Target, an FBD domain-containing protein from Coriobacteriia: MALLERSESYGELQRVVDYLYKNARIVERLDVILAAETFDICADLREIVDLLPPGAYTRVALCVQLNSSIAGHGWGYTYGTVE

Starting binder, a nanobody (both chains numbered sequentially): EVQLVESGGGLVQPGGSLRLSCAASGFTFDDNDVIHWVRRAPGKGEELVARIKLKSGSTYYADSVKGRFTISADISKNTAYLQMNSLRVEDTAVYYCARVNPFPGPNDPGDGRTHWGQGTLVTVSS

A model of the two together, with the target as the first chain:
């Protein structure tokens, strides 16, 4: 049956965000990239992370930026959004 | 004192080779550690160059260095390495070693965060 399905990678980006802010209030773009590589997030979500502009991010700012890129790819259902 | 100490940088001609080392001091690498090499060049920002997962030996390389650079680690020497061959002027940068542990224990020396070295300068110039 042709149903819209979540990816097996659903929620992987949320794990990265949770890890980054467990002991930090602000992270830099490169911290996000290194965590994504460490957690082996899938190629689609790696593209989302790679699109981050340079800068330092509070949790809210990072989530806004990531969710904007997820929405731009139409991946909100497939991969979820982050908070 | 907990440190990552990079060494092996210097001046080299195009086509030459250098081997960078990243030694942990004051703590030991464990199987869950992931070691990254990152470079920062004037006007280009930071670029992830390579990483190795110590448990599996799994590696990643940026397209810009594939076939020329090799990352490795020797856990018994508490050191990771970046072998850089066929160096080009555009490889000129400060190279940093970074350690990430995705499963930090309560006594993790990085306090659950990325731990960075001080960097080592590589200059490729004729």
């Amino acid at each position: 049956m042709a149903l819209l399905e979540r990816s097996e990678s659903y929620g992987e980006l949320q794990r990265v965000v949770d890890y980054l802010y467990k002991n930090a209030r602000i992270v830099e773009r490169l911290d996000v990239i290194l965590a994504a590589e460490t957690f082996d997030i899938c190629a689609d979500l790696r593209e989302i992370v790679d699109l981050l502009p340079p800068g330092a991010y509070t949790r809210v700012a990072l989530c806004v930026q990531l969710n904007s890129s997820i929405a731009g790819h139409g991946w909100g259902y497939t991969y979820g959004t982050v908070e | 004192e907990v440190q990552l100490v990079e060494s092996g940088g210097g001046l080299v001609q195009p086509g030459g080779s250098l081997r960078l080392s990243c030694a942990a001091s004051g703590f030991t690498f464990d199987d869950n550690d992931v070691i990254h090499w990152v470079r920062r060049a004037p006007g280009k920002g930071e670029e992830l160059v390579a990483r190795i997962k110590l448990k599996s030996g799994s590696t990643y390389y940026a397209d810009s260095v594939k076939g020329r650079f090799t990352i490795s680690a020797d856990i018994s020497k508490n050191t990771a390495y970046l072998q850089m061959n066929s160096l080009r002027v555009e490889d000129t940068a400060v190279y940093y070693c970074a350690r990430v542990n995705p499963f930090p224990g309560p006594n993790d020396p990085g306090d659950g965060r990325t731990h960075w070295g001080q960097g080592t300068l590589v200059t490729v110039s004729s």

All structures and binding outcomes here are computed predictions, not measurements.

## Trial 1

Should mutating the binder's Val100 to Leu and Arg113 to Leu change binding?

Result: Yes, predicted binding worsens. Originally, these CDR3 residues touch the target, Val100 at Tyr19 and Thr38, Arg113 at Asn23. The mutant cannot be placed reliably, and neither mutation can be blamed alone.

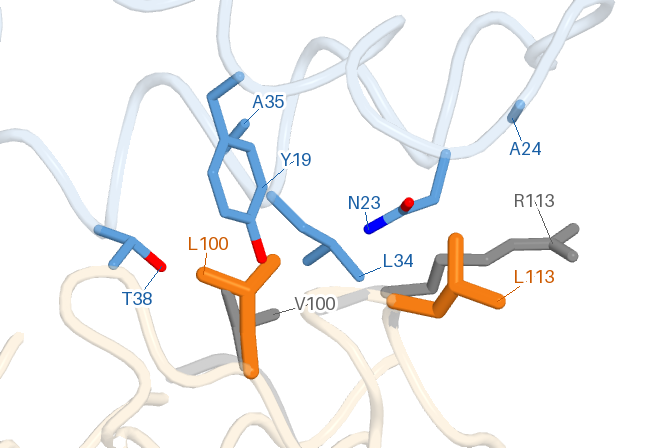
Val100 to Leu and Arg113 to Leu (old side chains gray, new orange), with target Tyr19, Asn23 and Thr38 (blue). The close-ups each come from a single predicted structure, whose polar contacts are dashed; the text follows the consensus of the predictions, so the two can differ.

## Trial 2

What do Val34 to Asn and Pro102 to Ile do to the nanobody's binding?

Result: They impair predicted binding. Val34 in CDR1 and Pro102 in CDR3 both rest against target Thr38, the proline also meeting target Phe39. Disturbed nonpolar packing is plausible, but the new contacts are uncertain.

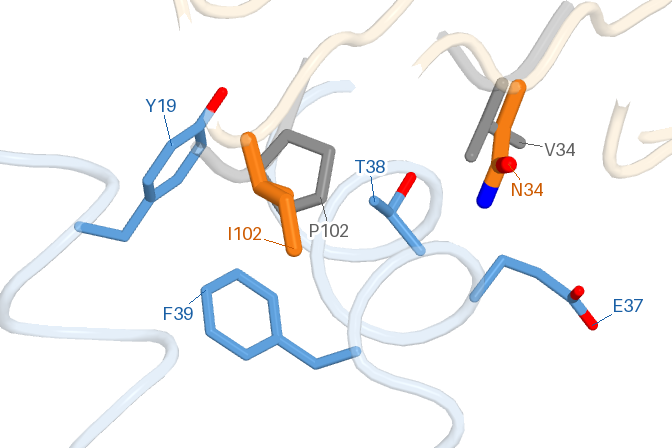
Val34 to Asn and Pro102 to Ile, with target Thr38 and Phe39.

## Trial 3

Is the binder worse after Gly105 to Pro and Asp111 to Ala in CDR3?

Result: No, predicted binding is similar. Position 105 has no steady contact either way. Ala111 keeps the hydrogen bond to target Asn23, which uses backbone rather than side chain, though binder Asn101 loses its bond to target Tyr19.

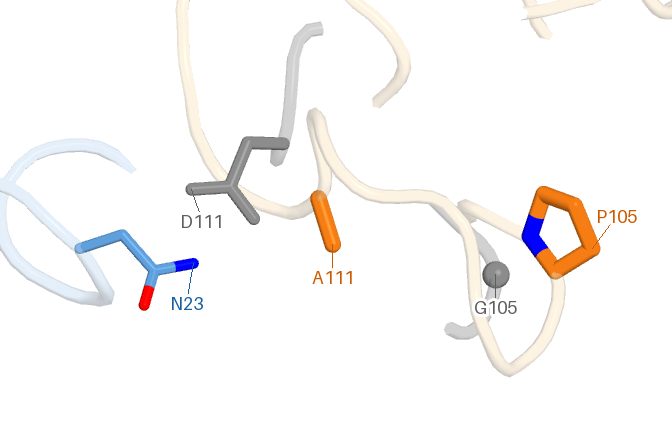
Gly105 to Pro and Asp111 to Ala, with target Asn23.

## Trial 4

Should binding stay intact after the binder mutations Arg51 to Asn and Gly112 to Ile?

Result: No, it is predicted to weaken. Arg51 in CDR2 forms salt bridges with target Glu37 and Asp40, which neutral asparagine cannot replace. Isoleucine also adds bulk where CDR3 grazes target Tyr19 and Asn23. Either could matter, and the mutant's placement is unresolved.

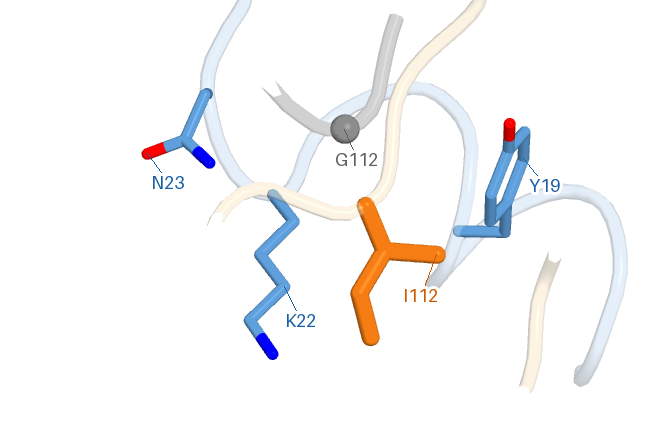
Gly112 to Ile, with target Tyr19, Lys22 and Asn23.

## Trial 5

How does Arg113 to Asn in CDR3 affect binding?

Result: Predicted binding is essentially unchanged. Arginine lies against target Asn23, so its length and charge seem dispensable here, although asparagine's contacts cannot be assigned.

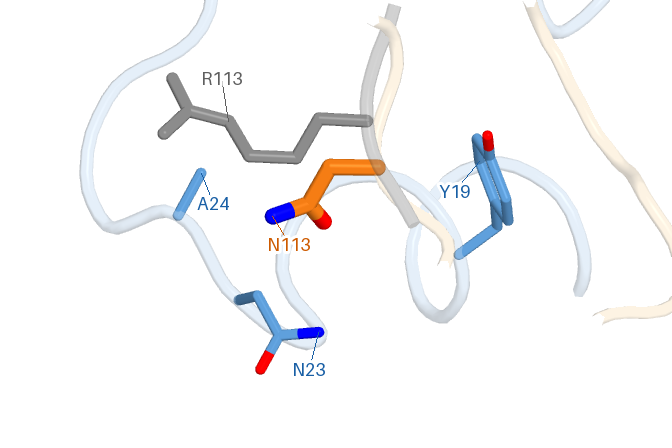
Arg113 to Asn, with target Tyr19 and Asn23.

## Trial 6

Do Val100 to Ile and Gly112 to Asn make a worse binder than the running best?

Result: No, modelled binding is comparable. Both enlarge CDR3 residues near target Tyr19, but no dependable structure shows what they touch. The starting design remains the running best.

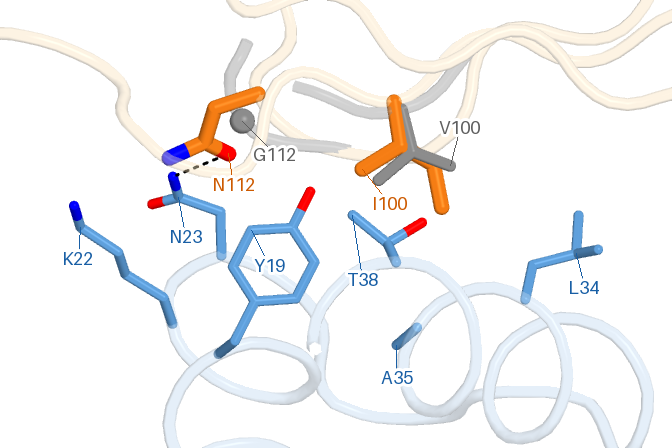
Val100 to Ile and Gly112 to Asn, with target Tyr19, Asn23 and Thr38.

## Trial 7

Should Thr114 to Ile in CDR3 leave binding intact, or change it?

Result: Predicted binding improves greatly, and the mutation is carried forward. Threonine only brushes target Asp31 and Leu34, whereas isoleucine packs against both, suggesting that a larger, nonpolar side chain suits this helix face. Binder Arg51 also gains packing on target Glu37, and binder Pro104 on target Tyr19.

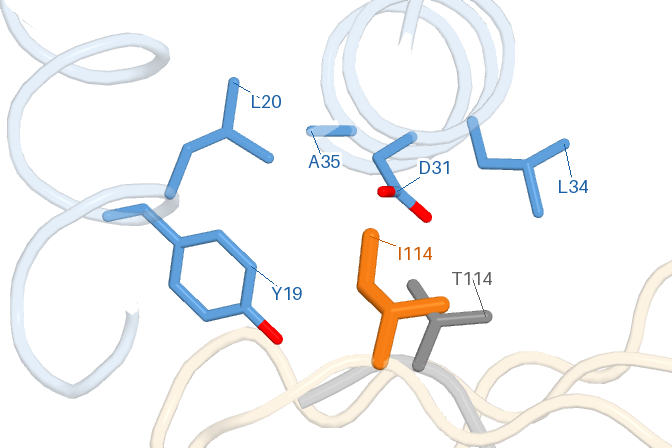
Thr114 to Ile, with target Asp31 and Leu34.

## Trial 8

What do Ala98 to Gly and Arg113 to Trp in CDR3 do to binding?

Result: They severely impair predicted binding. Beforehand, Ala98 grazes target Leu34 and Arg113 meets target Asn23. Glycine may loosen the loop's base, or tryptophan may crowd the interface, but no reliable structure settles this.

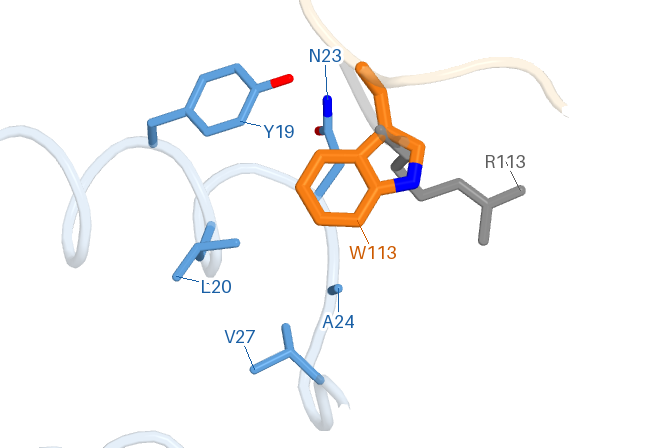
Arg113 to Trp, with target Tyr19 and Asn23.

## Trial 9

Is the binder worse after Ile114 to Tyr?

Result: Yes, predicted binding is far worse. Isoleucine fits against target Asp31 and Leu34, where a rigid aromatic ring may be too large. Tyrosine's own contacts are uncertain.

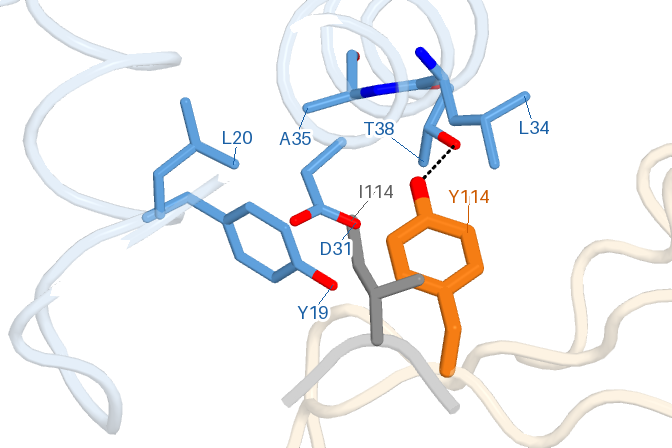
Ile114 to Tyr, with target Asp31 and Leu34.

## Trial 10

Should Val100 to Ile and Pro102 to Gly in CDR3 change binding?

Result: Yes, predicted binding improves, and both are kept. Ile100 retains target Tyr19 and Thr38 and reaches target Ala35, while Gly102 gives up proline's packing on target Thr38 and Phe39.

New hydrogen bonds join binder Gly110 to target Lys22, and binder Asp111 and Arg113 to target Tyr19. A more flexible loop may allow these, offsetting lost packing elsewhere, including binder Ile114 on target Leu34.

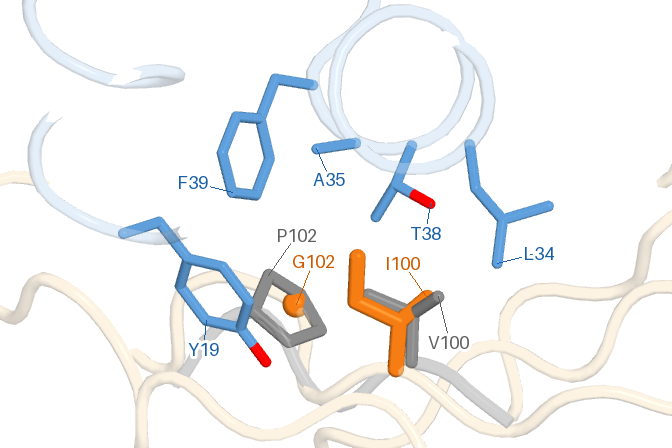
Val100 to Ile and Pro102 to Gly, with target Tyr19, Ala35, Thr38 and Phe39.

## Trial 11

How does the binder mutation Arg113 to Thr affect binding?

Result: It weakens predicted binding. The backbone hydrogen bond to target Tyr19 survives, but contact with target Asn23 disappears, perhaps because threonine is too short.

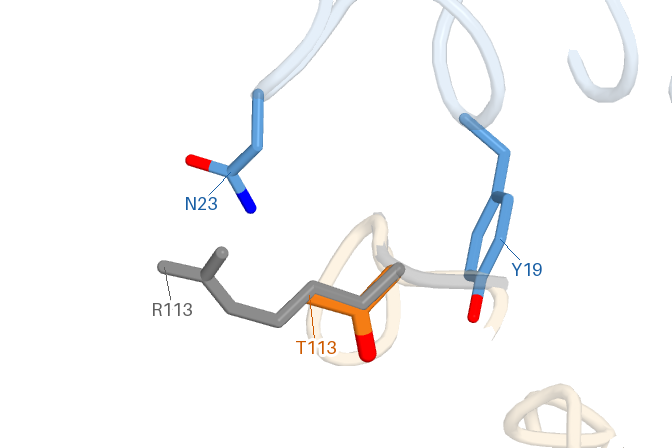
Arg113 to Thr, with target Tyr19 and Asn23.

## Trial 12

Is the binder worse with Pro109 to Tyr and Ile114 to Thr in CDR3?

Result: Yes, computed binding falls sharply, with no trustworthy placement. Removing isoleucine from beside target Asp31 reverses an earlier large gain and probably contributes. Replacing Pro109, which skims target Tyr19 and Lys22, may also hurt.

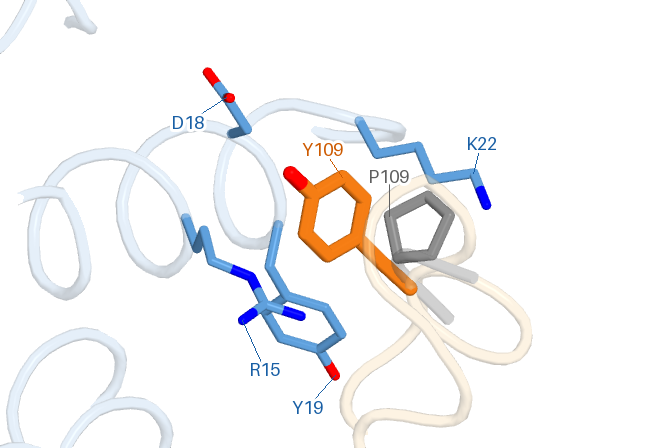
Pro109 to Tyr, with target Tyr19 and Lys22.

## Trial 13

Should binding stay intact after Ile100 to Leu and Gly110 to Arg in CDR3?

Result: No, it is predicted to be far weaker. Leucine, branching differently, trades target Tyr19 for Leu34, and Arg110 loses glycine's backbone bond to target Lys22. Binder Asp111 gains a salt bridge to that lysine, but both it and binder Arg113 lose hydrogen bonds to target Tyr19, apparently a poor exchange.

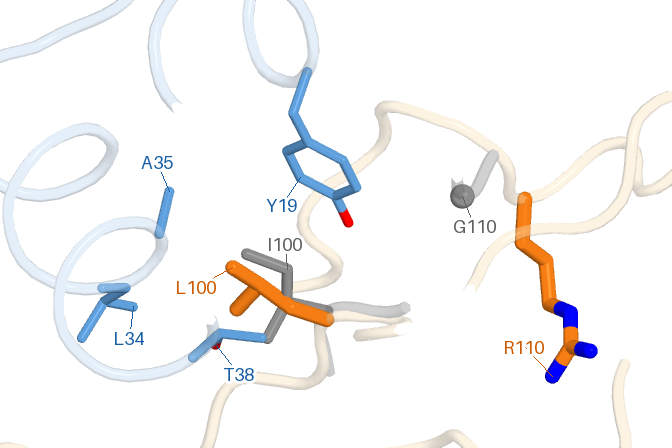
Ile100 to Leu and Gly110 to Arg, with target Tyr19 and Leu34.

## Trial 14

What does Phe103 to Pro in CDR3 do to binding?

Result: It impairs predicted binding. Phenylalanine lies against target Arg15, whereas proline and neighboring Pro104 settle on target Phe39. Proline's restricted backbone may cost more than this packing returns.

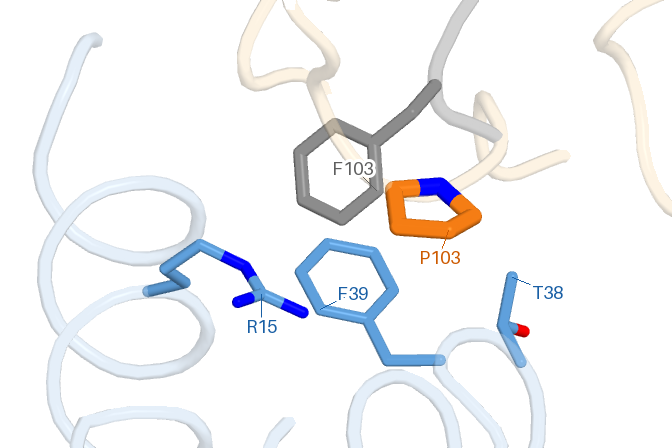
Phe103 to Pro, with target Arg15 and Phe39.

## Trial 15

Do Asp111 to Gly and Gly112 to Asp in CDR3 make a worse binder?

Result: Yes, modelled binding is much worse. Position 111 loses hydrogen bonds to target Tyr19 and Asn23. Asp112 bonds to that asparagine instead, but binder Asn101 and Lys53 lose bonds to target Tyr19 and Thr38 respectively, suggesting wider disruption.

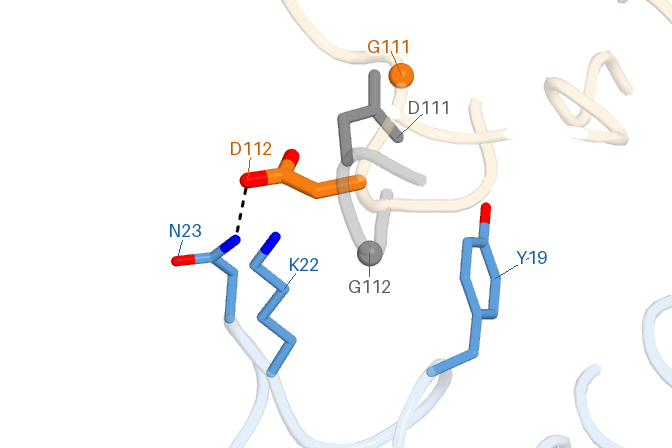
Asp111 to Gly and Gly112 to Asp, with target Tyr19, Lys22 and Asn23.

## Trial 16

Should the binder mutations Phe103 to Leu and Arg113 to Asn change binding?

Result: Yes, predicted binding improves, giving a new running best. Position 103 moves from target Arg15 to Phe39, a natural nonpolar partner for leucine. Asn113 keeps the backbone bond to target Tyr19 and hydrogen-bonds to target Asn23, while binder Gly105 gains a backbone bond to target Arg15. Asn113 alone is neutral in the starting design, but neither mutation is isolated here.

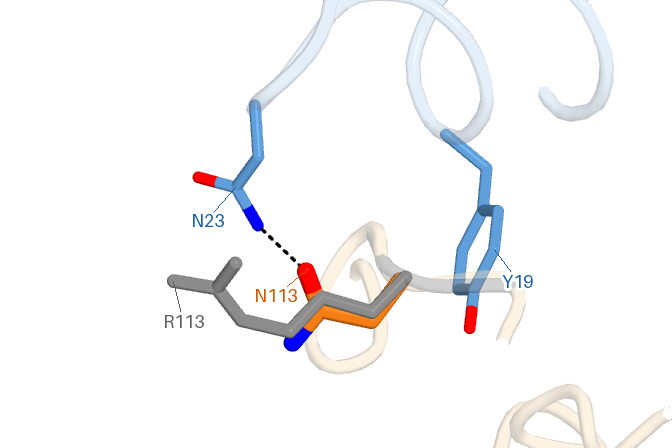
Arg113 to Asn, with target Tyr19 and Asn23.

## Trial 17

How do Asn101 to Val and Gly105 to Tyr in CDR3 affect binding?

Result: They greatly weaken predicted binding. Position 101 loses its packing and hydrogen bond with target Tyr19, and position 105 its bond to target Arg15. Both bonds use the binder's backbone, so the new side chains probably alter the loop's shape.

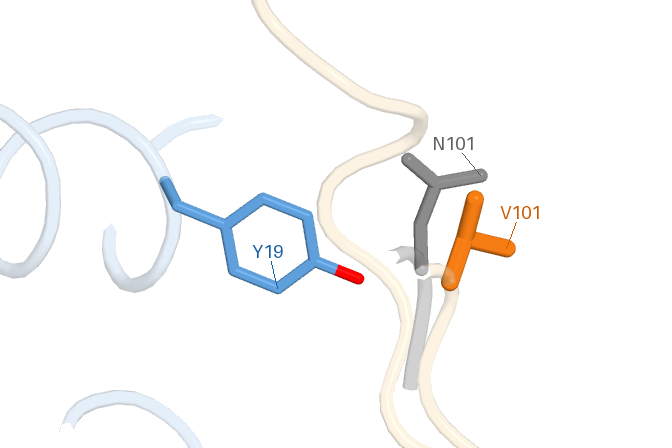
Asn101 to Val, with target Tyr19.

## Trial 18

Is the binder worse after Lys53 to Ser in CDR2?

Result: No, predicted binding is about the same, and the running best keeps lysine. Serine loses the salt bridge to target Asp40, which may therefore contribute little, or be offset by binder Arg51 packing on target Glu37.

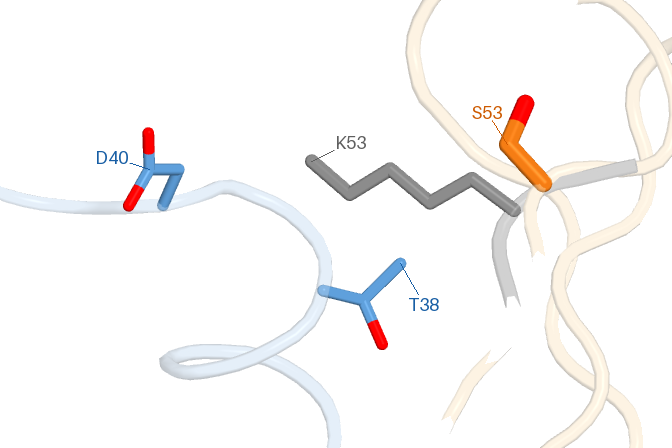
Lys53 to Ser, with target Thr38 and Asp40.

## Trial 19

Should Gly102 to Pro and Pro106 to Asp in CDR3 leave binding intact?

Result: No, predicted binding drops steeply. Pro102 regains packing on target Thr38 and Phe39, while Asp106 loses a faint contact with target Arg15. Binder Gly105 and Gly110 lose their backbone bonds to target Arg15 and Lys22, suggesting that loop shape outweighs the recovered packing.

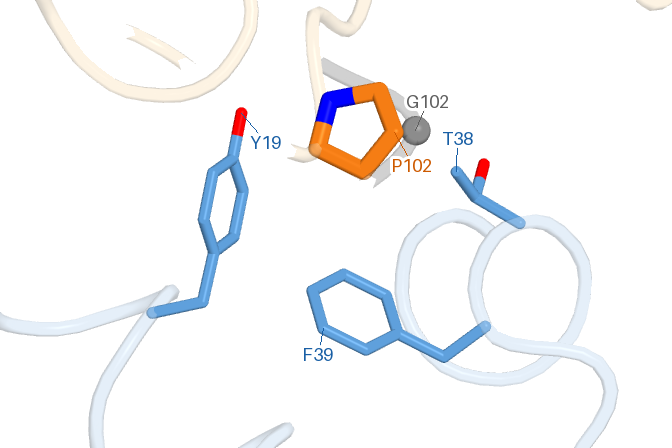
Gly102 to Pro, with target Tyr19, Thr38 and Phe39.

## What the predictions favor

The best design comes from trial 16 and is predicted to bind far better than the start. It carries Val100 to Ile, Pro102 to Gly, Phe103 to Leu, Arg113 to Asn and Thr114 to Ile.

Final sequence: EVQLVESGGGLVQPGGSLRLSCAASGFTFDDNDVIHWVRRAPGKGEELVARIKLKSGSTYYADSVKGRFTISADISKNTAYLQMNSLRVEDTAVYYCARINGLPGPNDPGDGNIHWGQGTLVTVSS

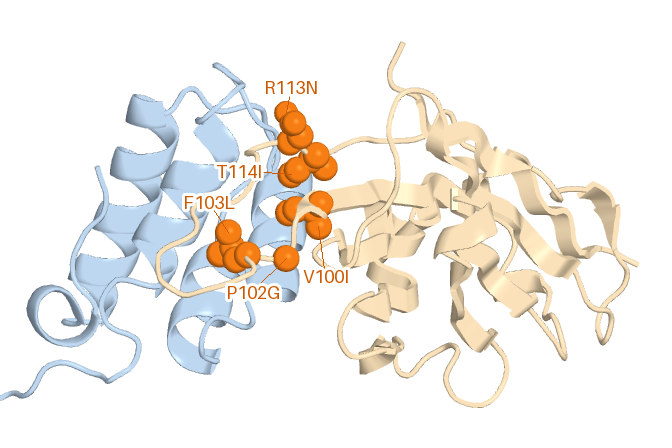
The final complex, with the target pale blue, the binder pale orange and side chains that differ from the start as orange spheres.

The predictions favor medium-sized nonpolar side chains against the target's helices: binder Ile114 at target Asp31, Ile100 at target Tyr19, Ala35 and Thr38, and Leu103 at target Phe39. Only Ile114 shows its benefit as a single mutation. Binder Val34, His36, Glu46, Leu48 and Trp116 complete the packing along target Leu30 to Thr38.

They also favor a CDR3 that can hydrogen-bond to target Arg15, Tyr19, Lys22 and Asn23, with glycines at binder positions 102, 105 and 110 and short polar residues at Asn101, Asp111 and Asn113. The salt bridge from binder Lys53 appears optional.

In the binder, they disfavor tyrosine at 114, threonine at 113 and proline at 103. On the less direct evidence of paired mutations, they also argue against leucine at 100, shifting Asp111, or replacing those glycines once the loop's hydrogen bonds are in place.